The starting design is a nanobody that sits against a DUF6894 domain-containing protein, covering a helix, a short stretch of strand and the loop between them.

Target sequence: MPRYHFDLVDSKTVADEGGAELPDDIMALDVAEEIARRLLAERPELRNRHFSILVTNEEGEEIGKVPLDVLH

Starting nanobody: EVQLVESGGRLVRTGGSLRLSCAASGFTSSIFFMGWFRQAPGKEREVVAAIGKSGRHTWHADSVKGRFTISRDNAKNTVYLQMNSLKPEDTAVYYCAATVGYSFSEDAIDYWGQGTQVTVSS

Modelled complex:
């Protein structure tokens, strides 16, 4: 089962949000959305600061980014 | 503590259909992924389908894609596996699985059901 990594990123910052073994990229992007929602719930000050959850695979390729600013 | 109870496994003919149910009880608000694994005789347990908390995003193994459909009813805390066009190779014990973490690999599963037998005859 493929492994993915999740980082909270902006223009200057990278904070490791962990990893997960997931069946495909689509489910990894779904996890990234949930990580972002939980971070905003815990730390509302992250809103409107241009943070995203960056999803990468084990080879270091970028799967996608989920911006926190588009979540409600 | 979460408990998972599967139902619906039985003997069916090749080409038949069957729906499995998995009712979750206890502290179910902590669950992120639910899904189904199966174990055929003499084989390792394998992931069949997964569904996320919202119910909008689902995944199915290539071997069942187009034939099986996972869904969930959050009001009842129940996940379903609709199994169509059944083949003898689908014969297995089917296990409901749930995780509080984000991984859905076998070793990351936090809660397992007891299993329900599905047998597909020629």
């Amino acid at each position: 089962m493929p492994r993915y990594h999740f980082d909270l990123v902006d223009s200057k910052t990278v904070a490791d949000e962990g990893g997960a073994e997931l069946p495909d990229d689509i489910m990894a992007l779904d996890v990234a959305e949930e990580i972002a929602r939980r971070l905003l719930a815990e730390r509302p000050e992250l809103r409107n600061r241009h943070f995203s959850i960056l999803v990468t695979n084990e080879e270091g390729e970028e799967i996608g980014k989920v911006p926190l600013d588009v979540l409600h | 503590e979460v408990q998972l109870v599967e139902s619906g496994g039985r003997l069916v003919r090749t080409g038949g259909s069957l729906r499995l149910s998995c009712a979750a009880s206890g502290f179910t608000s902590s669950i992120f992924f639910m899904g189904w694994f199966r174990q055929a005789p003499g084989k390792e347990r394998e992931v069949v389908a997964a569904i996320g908390k919202s119910g909008r995003h689902t995944w199915h193994a290539d071997s069942v894609k187009g034939r099986f459909t996972i869904s969930r009813d959050n009001a009842k805390n129940t996940v379903y596996l609709q199994m169509n066009s059944l083949k003898p190779e689908d014969t297995a014990v089917y296990y409901c699985a749930a995780t509080v973490g984000y991984s859905f690999s076998e070793d990351a599963i936090d809660y397992w059901g007891q299993g329900t037998q599905v047998t597909v005859s020629s």

Residues are numbered sequentially along each chain, not by an antibody scheme. The binder's CDR1 lays Phe32 and Phe33 against the helix, while CDR2 brings His57 and Trp59 around target Met27. In CDR3, Tyr102 rests on the helix and residues 103 to 105 meet target Glu21 in the strand. All structures and changes in binding described here are predictions, not measurements.

## Step 1: Ser54Lys

The calculation favors Ser54Lys over the start, making it the current lead. Neither side chain at this CDR2 position holds a steady contact, but nearby binder Arg56 gains a salt bridge to target Asp30. Extra positive charge may suit the acidic helix.

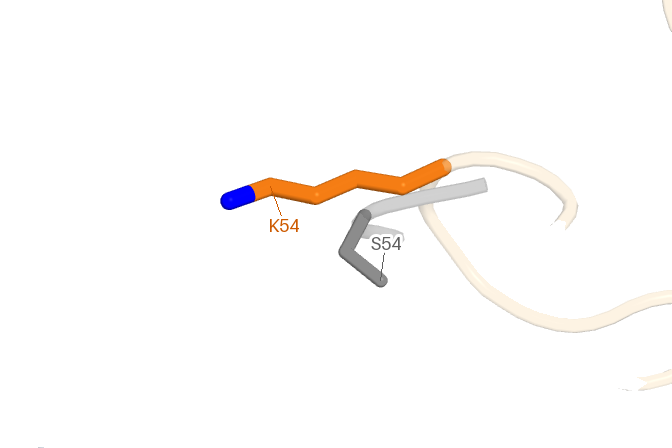
Ser54Lys, with the old side chain gray and the new one orange; target residues, blue in close-ups, are too distant to appear here. Here and below, any dashes link polar atoms that lie close in one sampled model; the text follows the consensus of the predictions, so the two can differ.

## Step 2: Trp59Arg

Trp59Arg is strongly disfavored against the current lead. Tryptophan in CDR2 lies against the target loop at Pro23 and Asp24, whereas the arginine variant cannot be placed reliably. A flexible, charged chain is probably a poor substitute for a broad ring against proline.

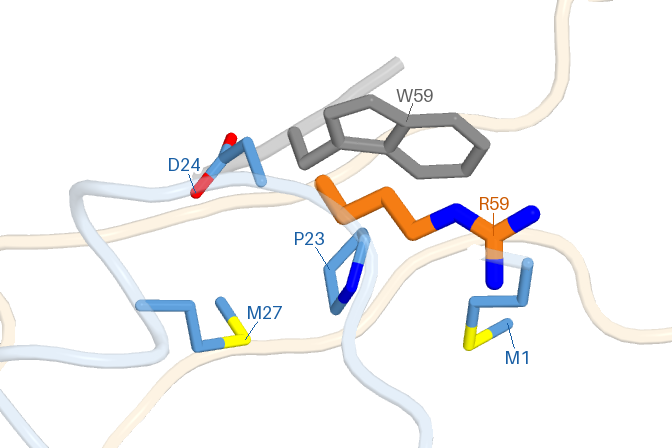
Trp59Arg beside target Met1, Pro23, Asp24 and Met27.

## Step 3: Tyr102Arg

In CDR3, Tyr102Arg is disfavored. Tyrosine touches target Val31, Glu34, Ile35 and Arg38, hydrogen bonding to the last. Arginine keeps Val31 and Ile35 but trades the others for target Ala20 and a backbone hydrogen bond at Glu17. Binder Arg56 also loses its salt bridge. The new contacts apparently fail to compensate.

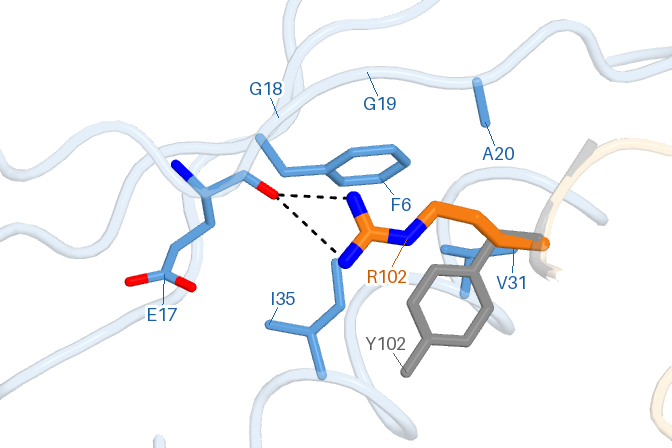
Tyr102Arg among target residues including Glu17, Ala20, Val31 and Ile35.

## Step 4: Tyr102Val

The calculation strongly disfavors Tyr102Val, and no dependable binding arrangement emerges. Valine is hydrophobic, but it probably lacks the reach to cover the target helix from Val31 to Arg38 as tyrosine does.

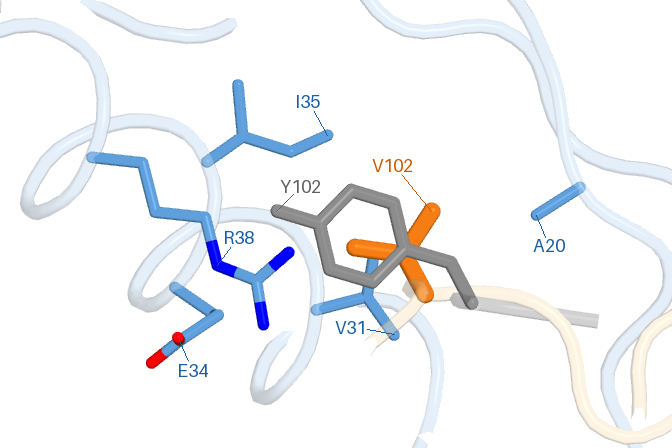
Tyr102Val with target Ala20, Val31, Glu34, Ile35 and Arg38.

## Step 5: Tyr102Ser

Tyr102Ser is also heavily disfavored, leaving the binder's placement uncertain. Serine retains a hydroxyl without the ring that carries it toward target Arg38, suggesting that a polar group alone is insufficient. Tyrosine stays.

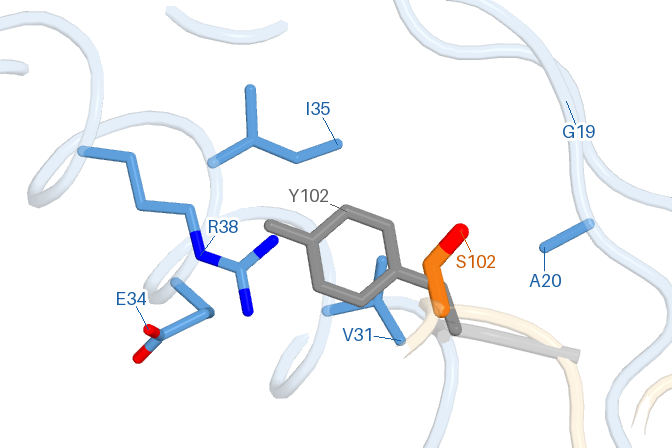
Tyr102Ser near target residues including Val31, Glu34, Ile35 and Arg38.

## Step 6: Arg56Gly

Arg56Gly is favored and joins Lys54 in the current lead. This CDR2 replacement removes the salt bridge to target Asp30, and glycine makes no lasting contact. The contacts do not explain the gain, though glycine may let the loop bend more easily.

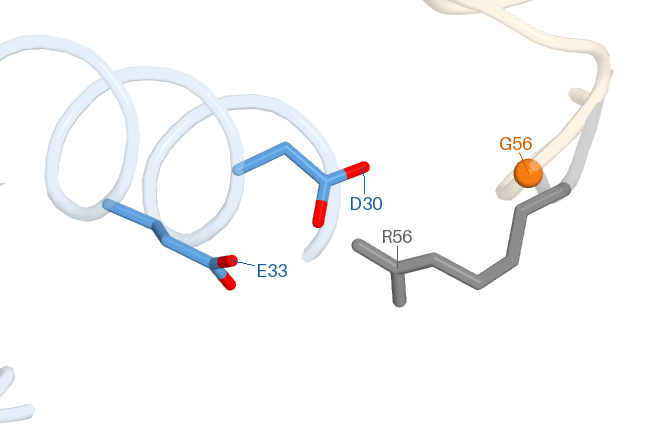
Arg56Gly beside target Asp30 and Glu33.

## Step 7: Ile51Trp

The calculation favors Ile51Trp, which is carried forward. Both residues only graze target Met27. Elsewhere in CDR2, Lys54 settles against target Asp30, Glu33 and Glu34, while binder His57 gives up a hydrogen bond to target Asp24 and contact with Met27. The benefit may be indirect, through a repositioned loop.

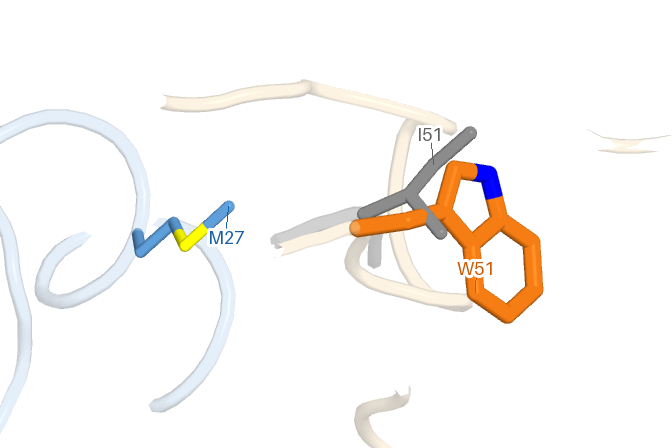
Ile51Trp near target Met27.

## Step 8: His57Ile

His57Ile is strongly disfavored. In the current lead, this CDR2 histidine touches target Ile26 and hydrogen bonds to Asp30. Isoleucine instead presses against target Met27 and Asp30, and binder Lys54 switches its salt bridge from target Glu34 to Glu33. Covering a carboxylate without offering a hydrogen bond is plausibly costly.

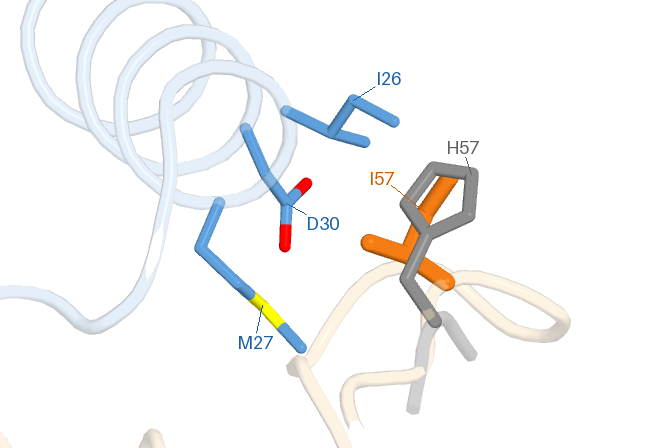
His57Ile with target Ile26, Met27 and Asp30.

## Step 9: Lys54Arg

The calculation is essentially indifferent to Lys54Arg, so lysine remains. Lysine forms a salt bridge with target Glu34, and arginine bridges both Glu33 and Glu34. Each lies near the like charge of target Arg37. Either positive side chain seems adequate here.

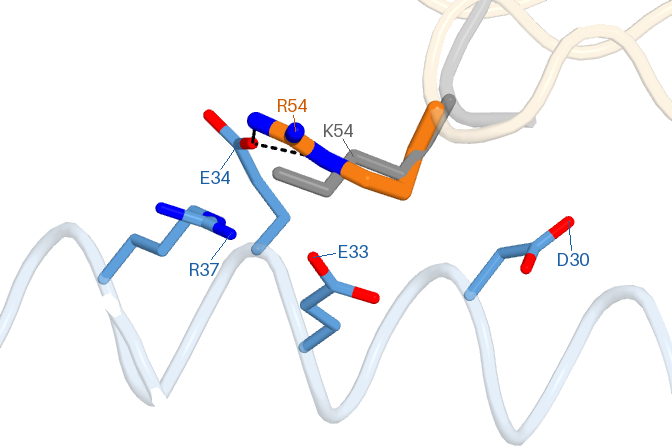
Lys54Arg facing target Asp30, Glu33, Glu34 and Arg37.

## Step 10: His57Trp

His57Trp is disfavored by a wide margin, and the complex cannot be modelled with confidence. The larger ring may not fit where histidine meets target Ile26 and Asp30, or may misplace its hydrogen bond donor.

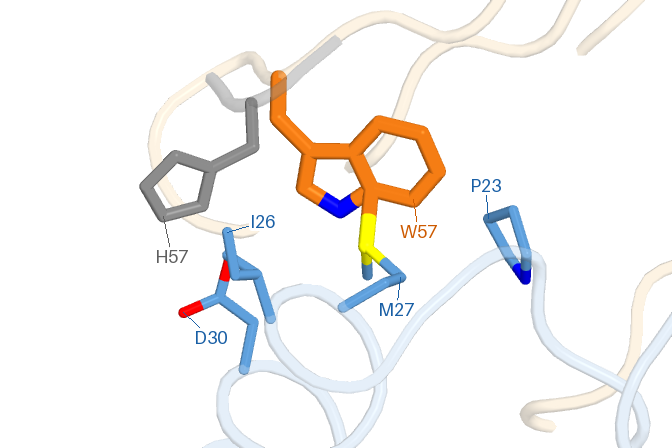
His57Trp beside target Pro23, Ile26, Met27 and Asp30.

## Step 11: Ser103Asn

The calculation disfavors Ser103Asn in CDR3. Both residues hydrogen bond to the backbone of target Glu21, but asparagine leans on Ala20 instead of Glu21. Binder Ser105 loses its own hydrogen bond to Glu21, which may outweigh a new contact between binder Phe104 and target Met1.

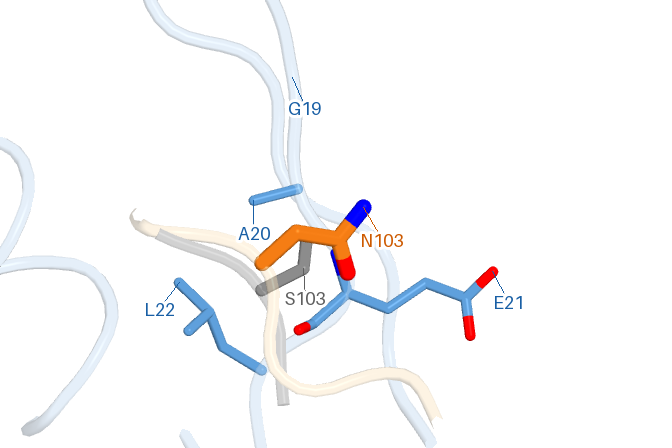
Ser103Asn along target Gly19, Ala20, Glu21 and Leu22.

## Step 12: Trp59Phe

Trp59Phe is disfavored. Phenylalanine preserves the contacts with target Pro23 and Asp24 and adds Met27. However, binder His57 loses its hydrogen bond to target Asp30, and binder Lys54 no longer nestles against target Glu34. The smaller ring may alter how CDR2 sits.

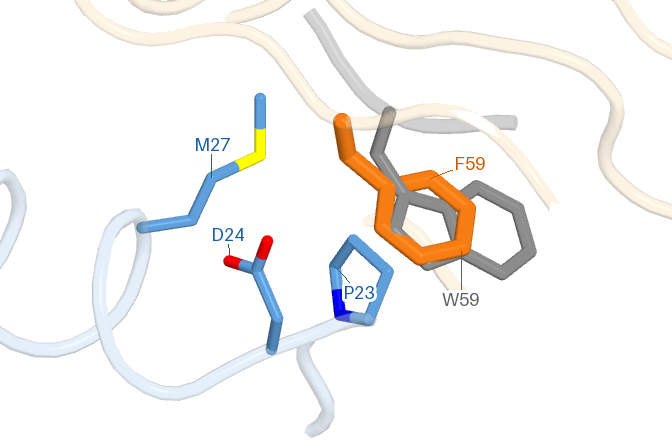
Trp59Phe with target Pro23, Asp24 and Met27.

## Step 13: Gly52Thr

Gly52Thr proves strongly disfavored. Where glycine only brushes target Met27, threonine rests against it and hydrogen bonds to Asp30. Yet binder Lys54 loses its contacts with target Asp30 and Glu34, including the salt bridge. The added bulk probably displaces this part of CDR2.

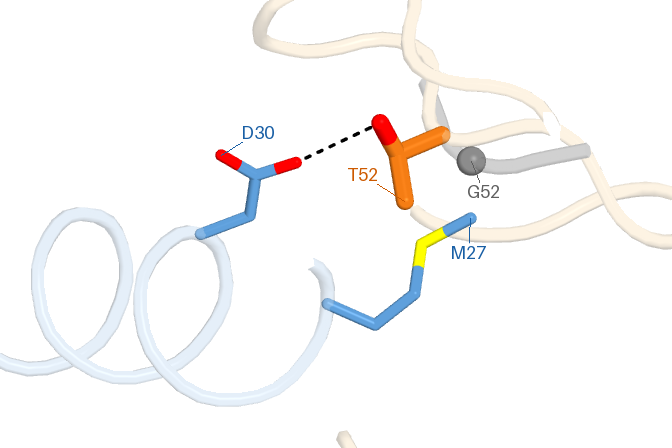
Gly52Thr next to target Met27 and Asp30.

## Step 14: Phe33Tyr

The calculation heavily disfavors Phe33Tyr in CDR1. Both rings touch target Leu22, Met27 and Val31, so the contacts alone give no explanation. One possibility is that the hydroxyl sheds water in this nonpolar patch without finding a new partner.

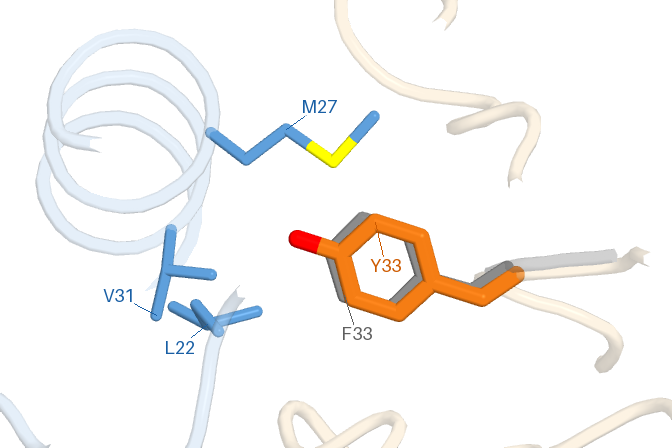
Phe33Tyr against target Leu22, Met27 and Val31.

## Step 15: Phe104His

Phe104His is sharply disfavored and yields no reliable model of the complex. Phenylalanine shares a backbone-to-backbone hydrogen bond with target Glu21, which histidine could also make, so that contact does not explain the loss. The nonpolar ring may help shape CDR3.

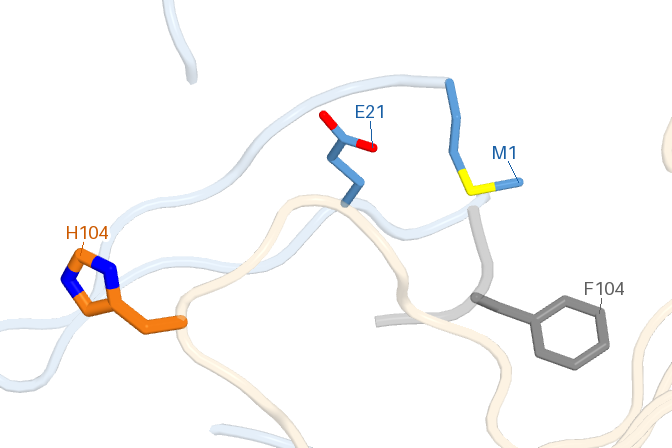
Phe104His laid onto the earlier design's pose, with target Met1 and Glu21.

## Step 16: Asp107Arg

Asp107Arg is neither clearly favored nor disfavored, and aspartate stays. In CDR3, a like charge near target Glu21 gives way to a salt bridge with it. Screening by water may explain why the reversal matters so little.

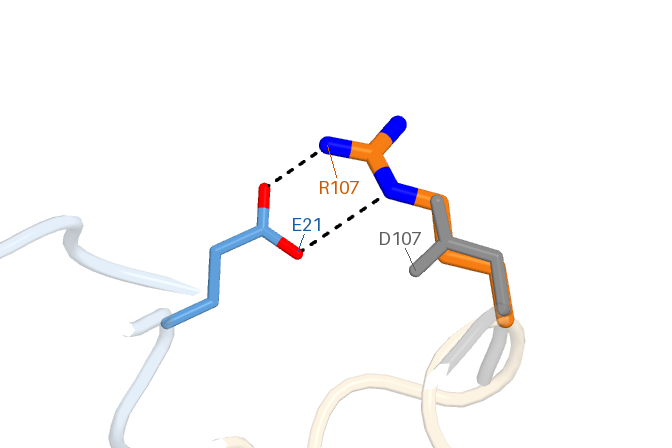
Asp107Arg beside target Glu21.

## The resulting design

The best design carries Ser54Lys + Arg56Gly + Ile51Trp, all in CDR2, and the calculation strongly favors it over the start.

Final nanobody: EVQLVESGGRLVRTGGSLRLSCAASGFTSSIFFMGWFRQAPGKEREVVAAWGKKGGHTWHADSVKGRFTISRDNAKNTVYLQMNSLKPEDTAVYYCAATVGYSFSEDAIDYWGQGTQVTVSS

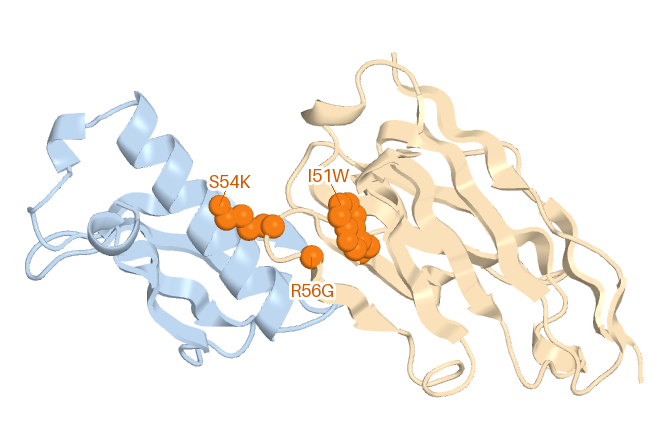
The final complex, with the target pale blue, the binder pale orange and side chains that differ from the start as orange spheres.

## What the target wants

The predictions favor a binder with three particular aromatic contacts: Phe33 on the target's nonpolar patch at Leu22, Met27 and Val31, Trp59 on its Pro23 loop, and Tyr102 along its helix to Arg38. They also favor histidine at binder position 57, hydrogen bonding to target Asp30, and lysine or arginine at 54 facing the helix glutamates. Along the strand, binder Ser103, Phe104 and Ser105 hold target Glu21 through hydrogen bonds. The binder's Trp51, Gly52 and Gly56 are preferred despite little direct contact, perhaps for loop shape.

The calculation argues against shrinking the rings at binder positions 59 and 102 or exchanging them for arginine, adding polarity at 33 or 104, enlarging 52 or 103, and placing isoleucine or tryptophan at 57. Extra salt bridges from 54 or 107 bring no clear predicted gain, and a new contact should be weighed against the neighboring ones it disturbs.